Designing a minibinder for a STAS/SEC14 domain-containing protein

How can a small protein cover exposed aromatic and aliphatic side chains while accommodating the charged groups beside them? Burying a greasy surface is generally favorable, but taking water away from a charge has a cost. A site on a STAS/SEC14 domain-containing protein from Hymenobacteraceae poses this problem along a helical stretch and its neighboring strands and loops. Nothing here rests on measurement; every structure and outcome is predicted.

Target sequence: MGRTILLIEPYVTIGVDPETKILYVDWWGDVTKQNVLDGCQQLLGLLEKEKCNMILNNNSNVTSHWKATAIWAATIGFMHLDQTSCAYFAWVKPPKSNLTSDYGSRLDVRNVKVEIFESQLAAERWLLSIGQKLAVRKKEPMYAA

Starting binder, with 63 residues and three helices: MTEKEIVRNYMKQNGMTKKEMLKFYKKKLRAFKNMGLPDITEEDFKALVKAFKEILDEIEAED

Backbone model:
Amino acid sequence: MGRTILLIEPYVTIGVDPETKILYVDWWGDVTKQNVLDGCQQLLGLLEKEKCNMILNNNSNVTSHWKATAIWAATIGFMHLDQTSCAYFAWVKPPKSNLTSDYGSRLDVRNVKVEIFESQLAAERWLLSIGQKLAVRKKEPMYAA
Amino acid sequence: MTEKEIVRNYMKQNGMTKKEMLKFYKKKLRAFKNMGLPDITEEDFKALVKAFKEILDEIEAED
Repeated sequence: MGRTILLIEPYVTIGVDPETKILYVDWWGDVTKQNVLDGCQQLLGLLEKEKCNMILNNNSNVTSHWKATAIWAATIGFMHLDQTSCAYFAWVKPPKSNLTSDYGSRLDVRNVKVEIFESQLAAERWLLSIGQKLAVRKKEPMYAA
Repeated sequence: MTEKEIVRNYMKQNGMTKKEMLKFYKKKLRAFKNMGLPDITEEDFKALVKAFKEILDEIEAED
């Protein structure tokens, strides 16, 4: 998995896979309110610059409380994502959350489908399957029924 | 782009009034609460709604 590293901070690493154009956002440890605000701003800026349409956001290694800040960032962030090239957002949940995949679609605003996962492997498989389906559709448009 | 600008652009793109935008925001917060990520109390929800309304009030005052 050859990622190009775009940002390294003690609390977050952001990289892109140049082949798939998946933007990997990996949060780590005791992530403070200010870390979330700074990291999300950097993420959205990089998303605009790189023109990625798929984000894998990994919270599985987060150990801190980020309740109100996380919700604030997510709600404003999804409004911003609607104004970008992003179409798919895979969210790997933090430990000890009650999160279920059934609620992921309720976070979709207009142009972004959000799905929630127990593991990075599951999130990555989902995003890769979308890329495969898009490639197949490009080959099929000539055979309309 | 500031948080206020993001919200203003979203309202314009979707043709939403301040009242509609506040209702929409509350709906999103309820979705997050139902998801259980992160662990959000009712007090947290009230504070978030108040903060969002303050942004909407600023936008209205500038128009």

Each candidate is made from the best design so far, called the baseline, and compared with it. Edits always refer to the binder and carry forward only when a candidate becomes the baseline.

1. Is M35E good or bad for binding? Bad, by prediction. Met35, on the binder's second helix, nestles among target Trp91, Leu99, Leu107 and Ile116. Glutamate leaves that cluster for target Tyr103 and a salt bridge with Arg106. The new charge pair apparently cannot repay the loss of hydrophobic packing.

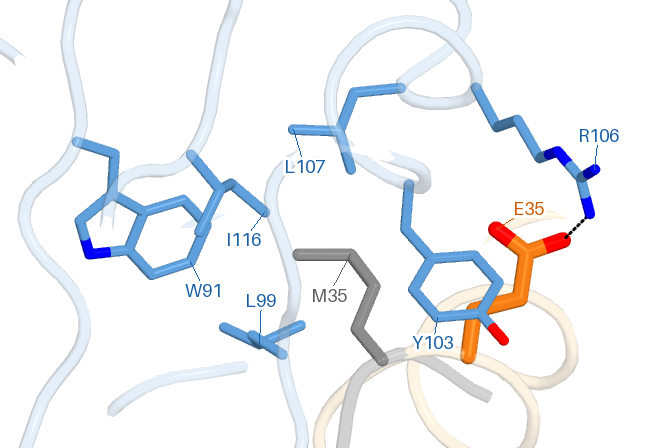
M35E is shown with target Trp91, Leu99, Tyr103, Arg106, Leu107 and Ile116, with the old side chain gray, the new one orange and target residues blue. Only one of the repeated predictions is pictured each time, with dashes for its possible hydrogen bonds; the text goes by what most predictions agree on, which may be fewer bonds.

2. Is binding lower or higher after I6M? Far lower, in the prediction. Ile6, on the binder's first helix, rests against target Ile76, Met79 and His80 and makes a backbone hydrogen bond to Gln83. With methionine, the binder cannot be placed reliably. Both side chains are hydrophobic, so the trouble may lie in methionine's greater length and flexibility.

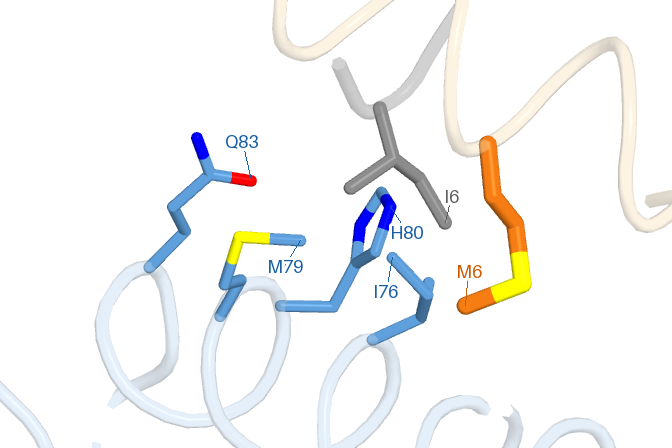
I6M is shown with target Ile76, Met79, His80 and Gln83.

3. Do E3F, M35Y, P38E and F52I make a better or a worse binder? A far worse one is predicted, with no dependable binding position. In the baseline, binder Glu3 hydrogen-bonds to target Trp72, binder Met35 sits in its hydrophobic cluster, and binder Phe52 covers target Trp72, Ile76 and Met79. Binder Pro38 has no lasting partner. Three contact points change together, so none can be singled out.

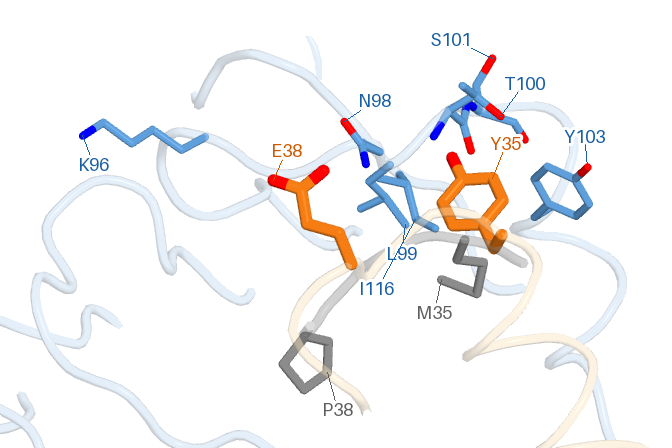
M35Y and P38E are laid onto the earlier design's pose, near target Lys96, Leu99, Tyr103 and Ile116.

4. How would E3L and I6L change the interaction? They are expected to weaken it greatly, and the arrangement of the complex becomes uncertain. Leucine cannot reproduce a side-chain hydrogen bond from binder Glu3 to target Trp72. It also branches differently from binder Ile6, which may spoil the fit against target Ile76, Met79 and His80. Either edit could be responsible.

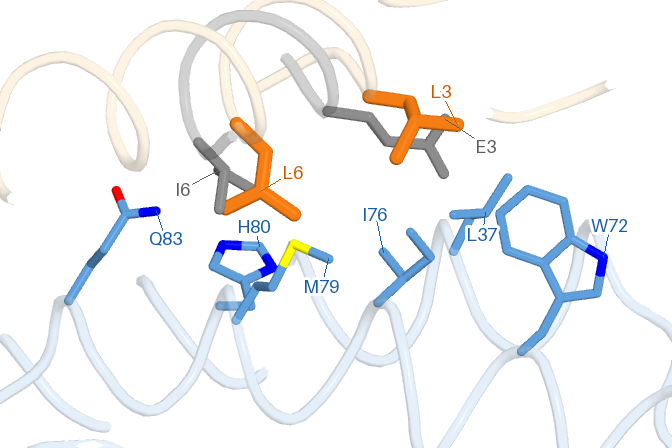
E3L and I6L are shown with target Trp72, Ile76, Met79, His80 and Gln83.

5. Is the candidate with E3K, Y25I, L37H and I40K a gain, a loss or neutral for binding? A large predicted loss. The edits reverse a charge beside target Trp72, remove a ring lying against Trp72, Thr75 and Met79, and make two binder loop residues polar near target Ile71. Any of these could hurt, but no trustworthy pose emerges to distinguish them.

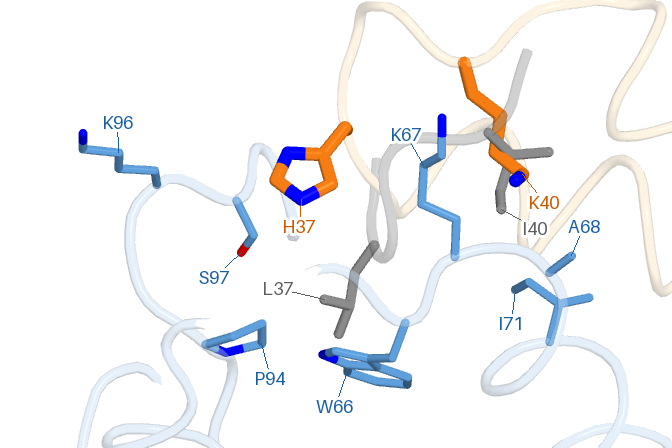
L37H and I40K are laid onto the earlier design's pose, near target Trp66, Lys67, Ala68 and Ile71.

6. Is I40Y good or bad for binding? Neither, as modelled. Tyrosine in this binder loop leans on target Ile71 just as isoleucine does, suggesting room for a larger side chain but little reward. New contacts from binder Gln13 and Asn34 to target Gln83 and Tyr103, respectively, bring no clear advantage, and the baseline stands.

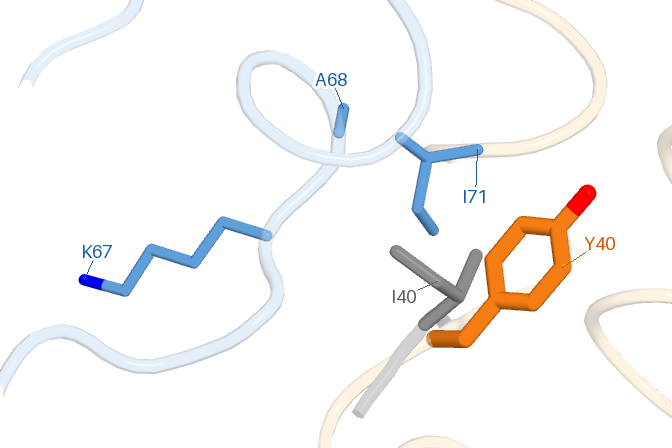
I40Y is shown with target Lys67, Ala68 and Ile71.

7. Is binding lower or higher after E3D, Q13K, Y25F and K28M? Predicted binding is higher, and this candidate becomes the baseline. Binder Asp3 keeps the hydrogen bond to target Trp72, while binder Phe25 stays against target Trp72 and Thr75 but leaves Met79. Where binder Gln13 only grazes target Gln83, Lys13 hydrogen-bonds to the backbone of target Asp82, and binder Asn14 bonds to that aspartate too. Binder Met28 trades lysine's hydrogen bond to the target Leu107 backbone for packing against Phe78. Both the polar links and the greasier contact plausibly help, though no edit is isolated.

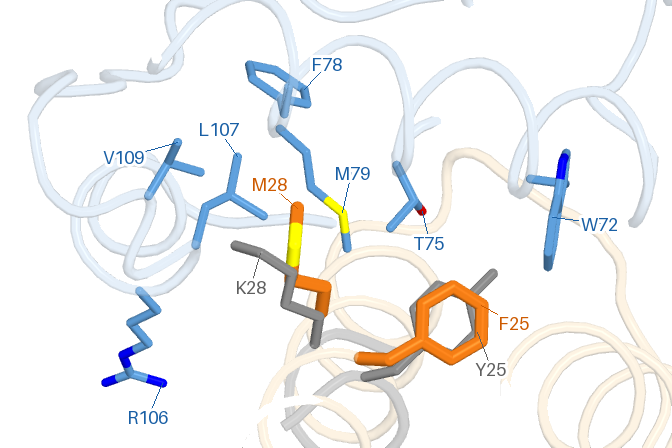
K28M and Y25F are shown with target Trp72, Thr75, Phe78, Met79 and Leu107.

8. Does M16L make a better or a worse binder? Neither; predicted binding stays comparable, and the edit is not kept. At this binder loop position, methionine and leucine both merely brush target Arg110, so the interface changes little.

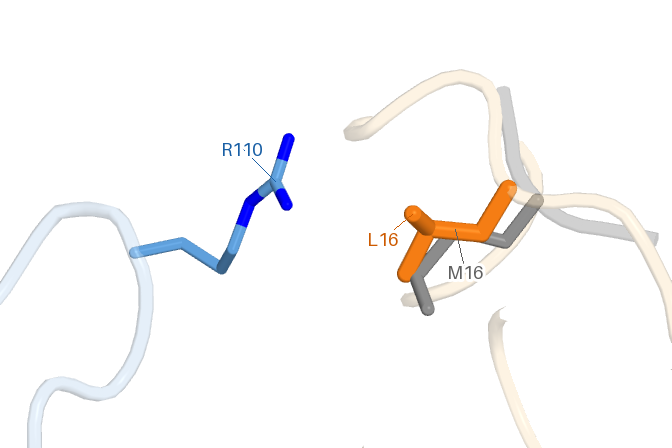
M16L is shown with target Arg110.

9. How would D3F, F32H, N34I and P38I change the interaction? They are predicted to weaken it sharply, leaving no well-defined complex. Binder Phe32 normally sits among target Ile71, Ala74, Thr75, Phe78 and Trp91, a largely nonpolar pocket that may suit histidine poorly. However, the other edits also alter residues touching target Trp72, Tyr103 and Trp66, so the cause remains open.

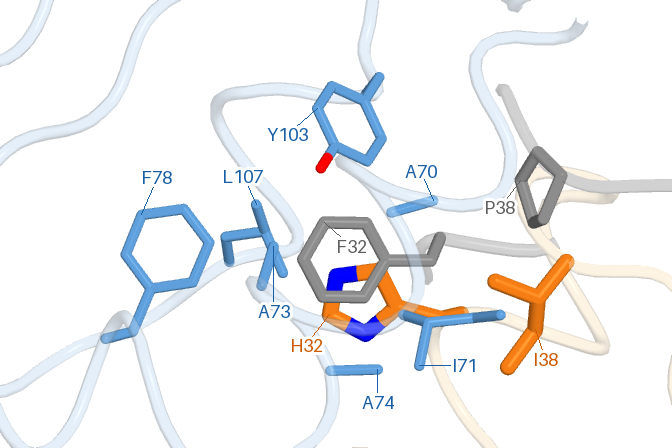
F32H and P38I are shown with target Ile71, Ala74, Phe78, Tyr103 and Leu107.

10. Do K13T, L29V, F32E and D44W amount to a gain, a loss or no change? A large loss in computed binding. Binder Glu32 hydrogen-bonds to target Thr75 but lacks phenylalanine's contacts with Ala74, Phe78 and Trp91. Binder positions 13 and 14 both lose their bonds to target Asp82, while positions 29 and 44 keep their partners. A charge at the nonpolar pocket and the broken polar links are both plausible causes.

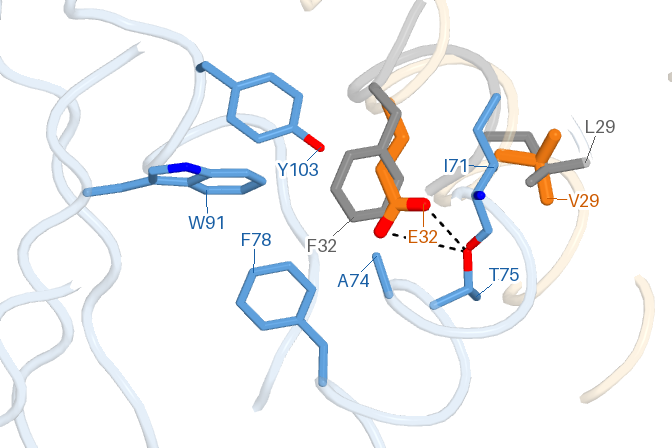
F32E and L29V are shown with target Ile71, Ala74, Thr75, Phe78, Trp91 and Tyr103.

11. Are I6A, F24W, F32I and L48A together good or bad for binding? Neither, by prediction, so the baseline stays. The three smaller side chains all shed contacts, with binder Ile32 reaching only target Ala74. Meanwhile binder Trp24 keeps target Met79, adds Thr75 and Asp108, and hydrogen-bonds to the Asp108 backbone. Gains and losses may cancel.

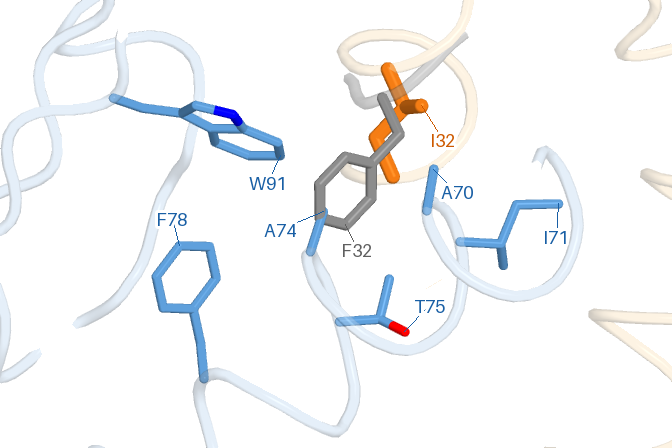
F32I is shown with target Ile71, Ala74, Thr75, Phe78 and Trp91.

12. Is binding lower or higher after K18S and M35E? Lower, as computed. Binder position 18 makes no sustained contact in either form. Binder Glu35 gives up methionine's packing against target Trp91 and Ile116 and only skims Asn98 and Tyr103. This echoes candidate 1 and suggests that the cluster needs a nonpolar partner.

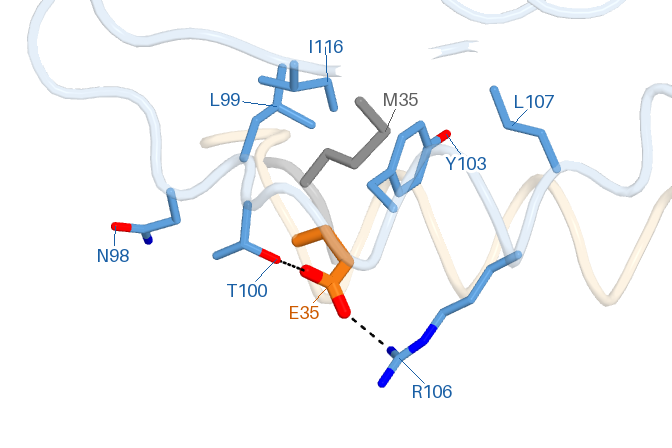
M35E is shown with target Asn98, Leu99, Tyr103 and Ile116.

13. Do D3H and Y10V make a better or a worse binder? A much worse one, in the prediction. Binder His3 preserves the hydrogen bond to target Trp72. Binder Val10 still touches target Met79 but exchanges Asp82 for Gln83, and binder Asn14 loses its bond to target Asp82. Tyrosine's reach may support this polar edge, although histidine could share the blame.

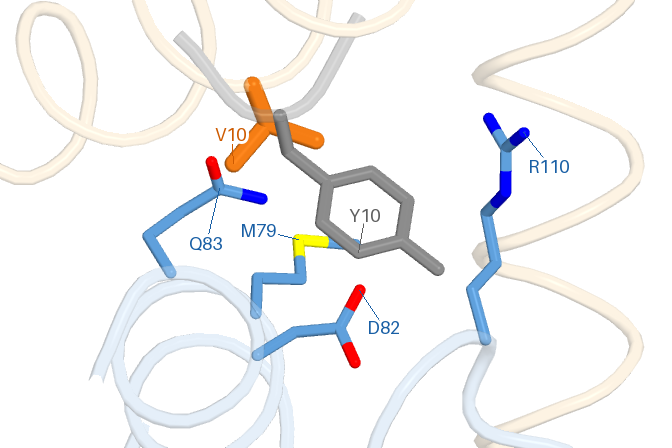
Y10V is shown with target Met79, Asp82, Gln83 and Arg110.

14. How would Y10S and K13R change the interaction? They would greatly weaken the modelled binding. Binder Ser10 hydrogen-bonds to target His80 in place of tyrosine's packing against Met79 and Asp82. Binder Arg13 loses the bond to the target Asp82 backbone, and binder Ile6 parts from target Met79 and His80. Together these changes suggest that the first helix slips out of position.

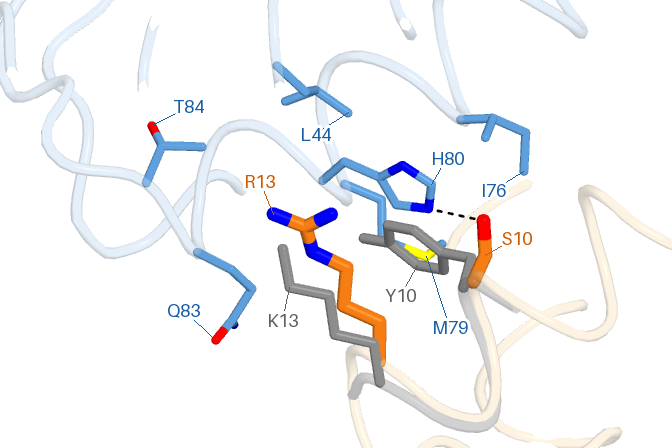
Y10S and K13R are shown near target Met79, His80, Gln83 and Thr84, with the old binder laid onto the new pose.

15. Is F24D a gain, a loss or neutral for binding? A predicted gain, and the edit joins the baseline. Phe24, on the binder's second helix, touches target Met79, whereas aspartate forms a salt bridge with target Arg110. Binder Tyr10 also gains contact with that arginine. The ring is probably dispensable because other binder residues cover target Met79, freeing this position to pair with a charge.

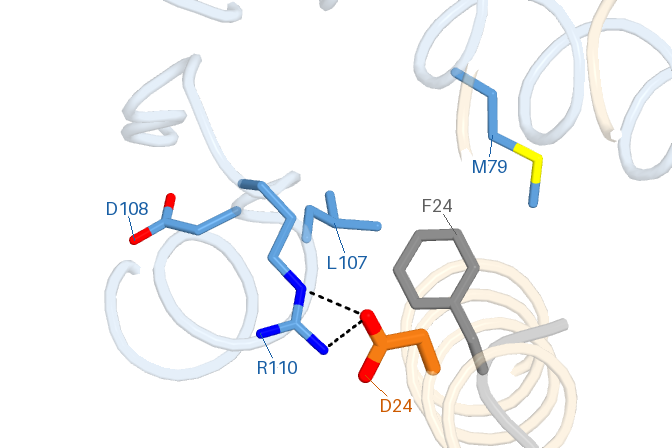
F24D is shown with target Met79, Leu107, Asp108 and Arg110.

16. Are I6V, V7G, F25Y and L37F good or bad for binding? Neither; computed binding is similar, and none is kept. Binder Val6, branched like isoleucine, retains the same partners, as does binder Phe37, while position 7 has little contact to lose. Binder Tyr25 adds a hydrogen bond to target Thr75 and touches Met79, but binder Met21 lets go of that methionine, perhaps offsetting the benefit.

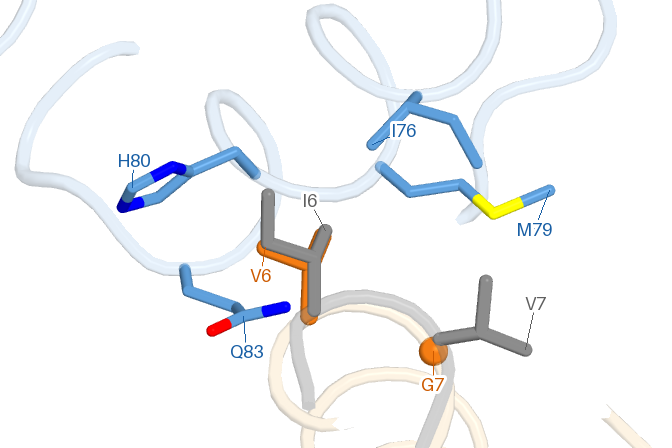
I6V and V7G are shown with target Ile76, Met79, His80 and Gln83.

17. Is binding lower or higher after M16L and F32I? Higher, by prediction, and both edits enter the baseline. Binder Leu16 makes less contact with target Arg110 than methionine does. Binder Ile32 gives up target Ile71 but keeps Ala74, Thr75, Phe78, Trp91 and Leu107. Nearby, binder Phe25 and Met28 both gain target Met79, and Met28 also reaches target Leu107, so the smaller residue may let the second helix settle closer. The neutral result for M16L on an earlier baseline points toward F32I, though candidate 11 suggests that isoleucine's fit depends on its surroundings.

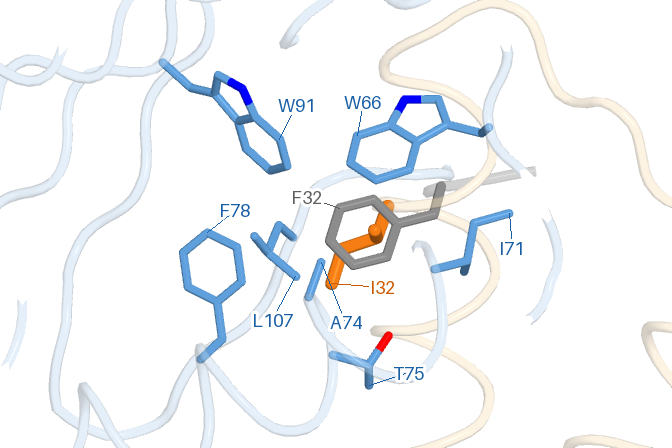
F32I is shown with target Ile71, Ala74, Thr75, Phe78, Trp91 and Leu107.

Candidate 17 is the best design overall, with a confidently modelled interface and far better predicted binding than the start. It carries E3D, Q13K, M16L, F24D, Y25F, K28M and F32I.

Final sequence: MTDKEIVRNYMKKNGLTKKEMLKDFKKMLRAIKNMGLPDITEEDFKALVKAFKEILDEIEAED

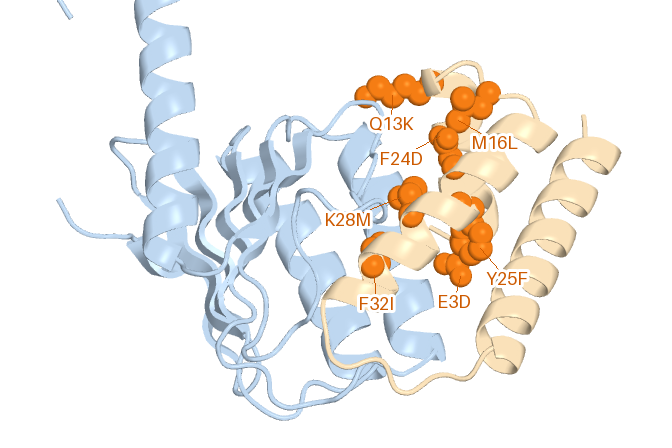
The whole final complex is shown with the target pale blue, the binder pale orange and side chains that differ from the start as orange spheres.

The predictions favor a hydrophobic center bordered by matched polar groups. On the binder's second helix, Phe25, Met28 and Ile32 together cover target Thr75, Phe78, Met79 and Leu107, while binder Met35 reaches target Trp91, Leu99 and Ile116. The third helix lays nonpolar Leu48, Ala51, Phe52 and Ile55 against target Trp72, though these positions are little tested. On the first helix, the favored choices are a compact hydrophobic residue such as isoleucine or valine at position 6 and tyrosine at 10.

Around that center, the predictions favor a hydrogen-bonding residue at binder position 3 for target Trp72, donors at 13 and 14 for target Asp82, and aspartate at 24 for target Arg110. Only the last is shown to help by a single edit. The clearest things to avoid are glutamate at binder position 35 and methionine at 6. Combined edits also argue against polar residues at 32 and small ones at 10. A new salt bridge appears worthwhile where neighboring residues still cover the hydrophobic surface, and a poor trade where it means abandoning a hydrophobic cluster.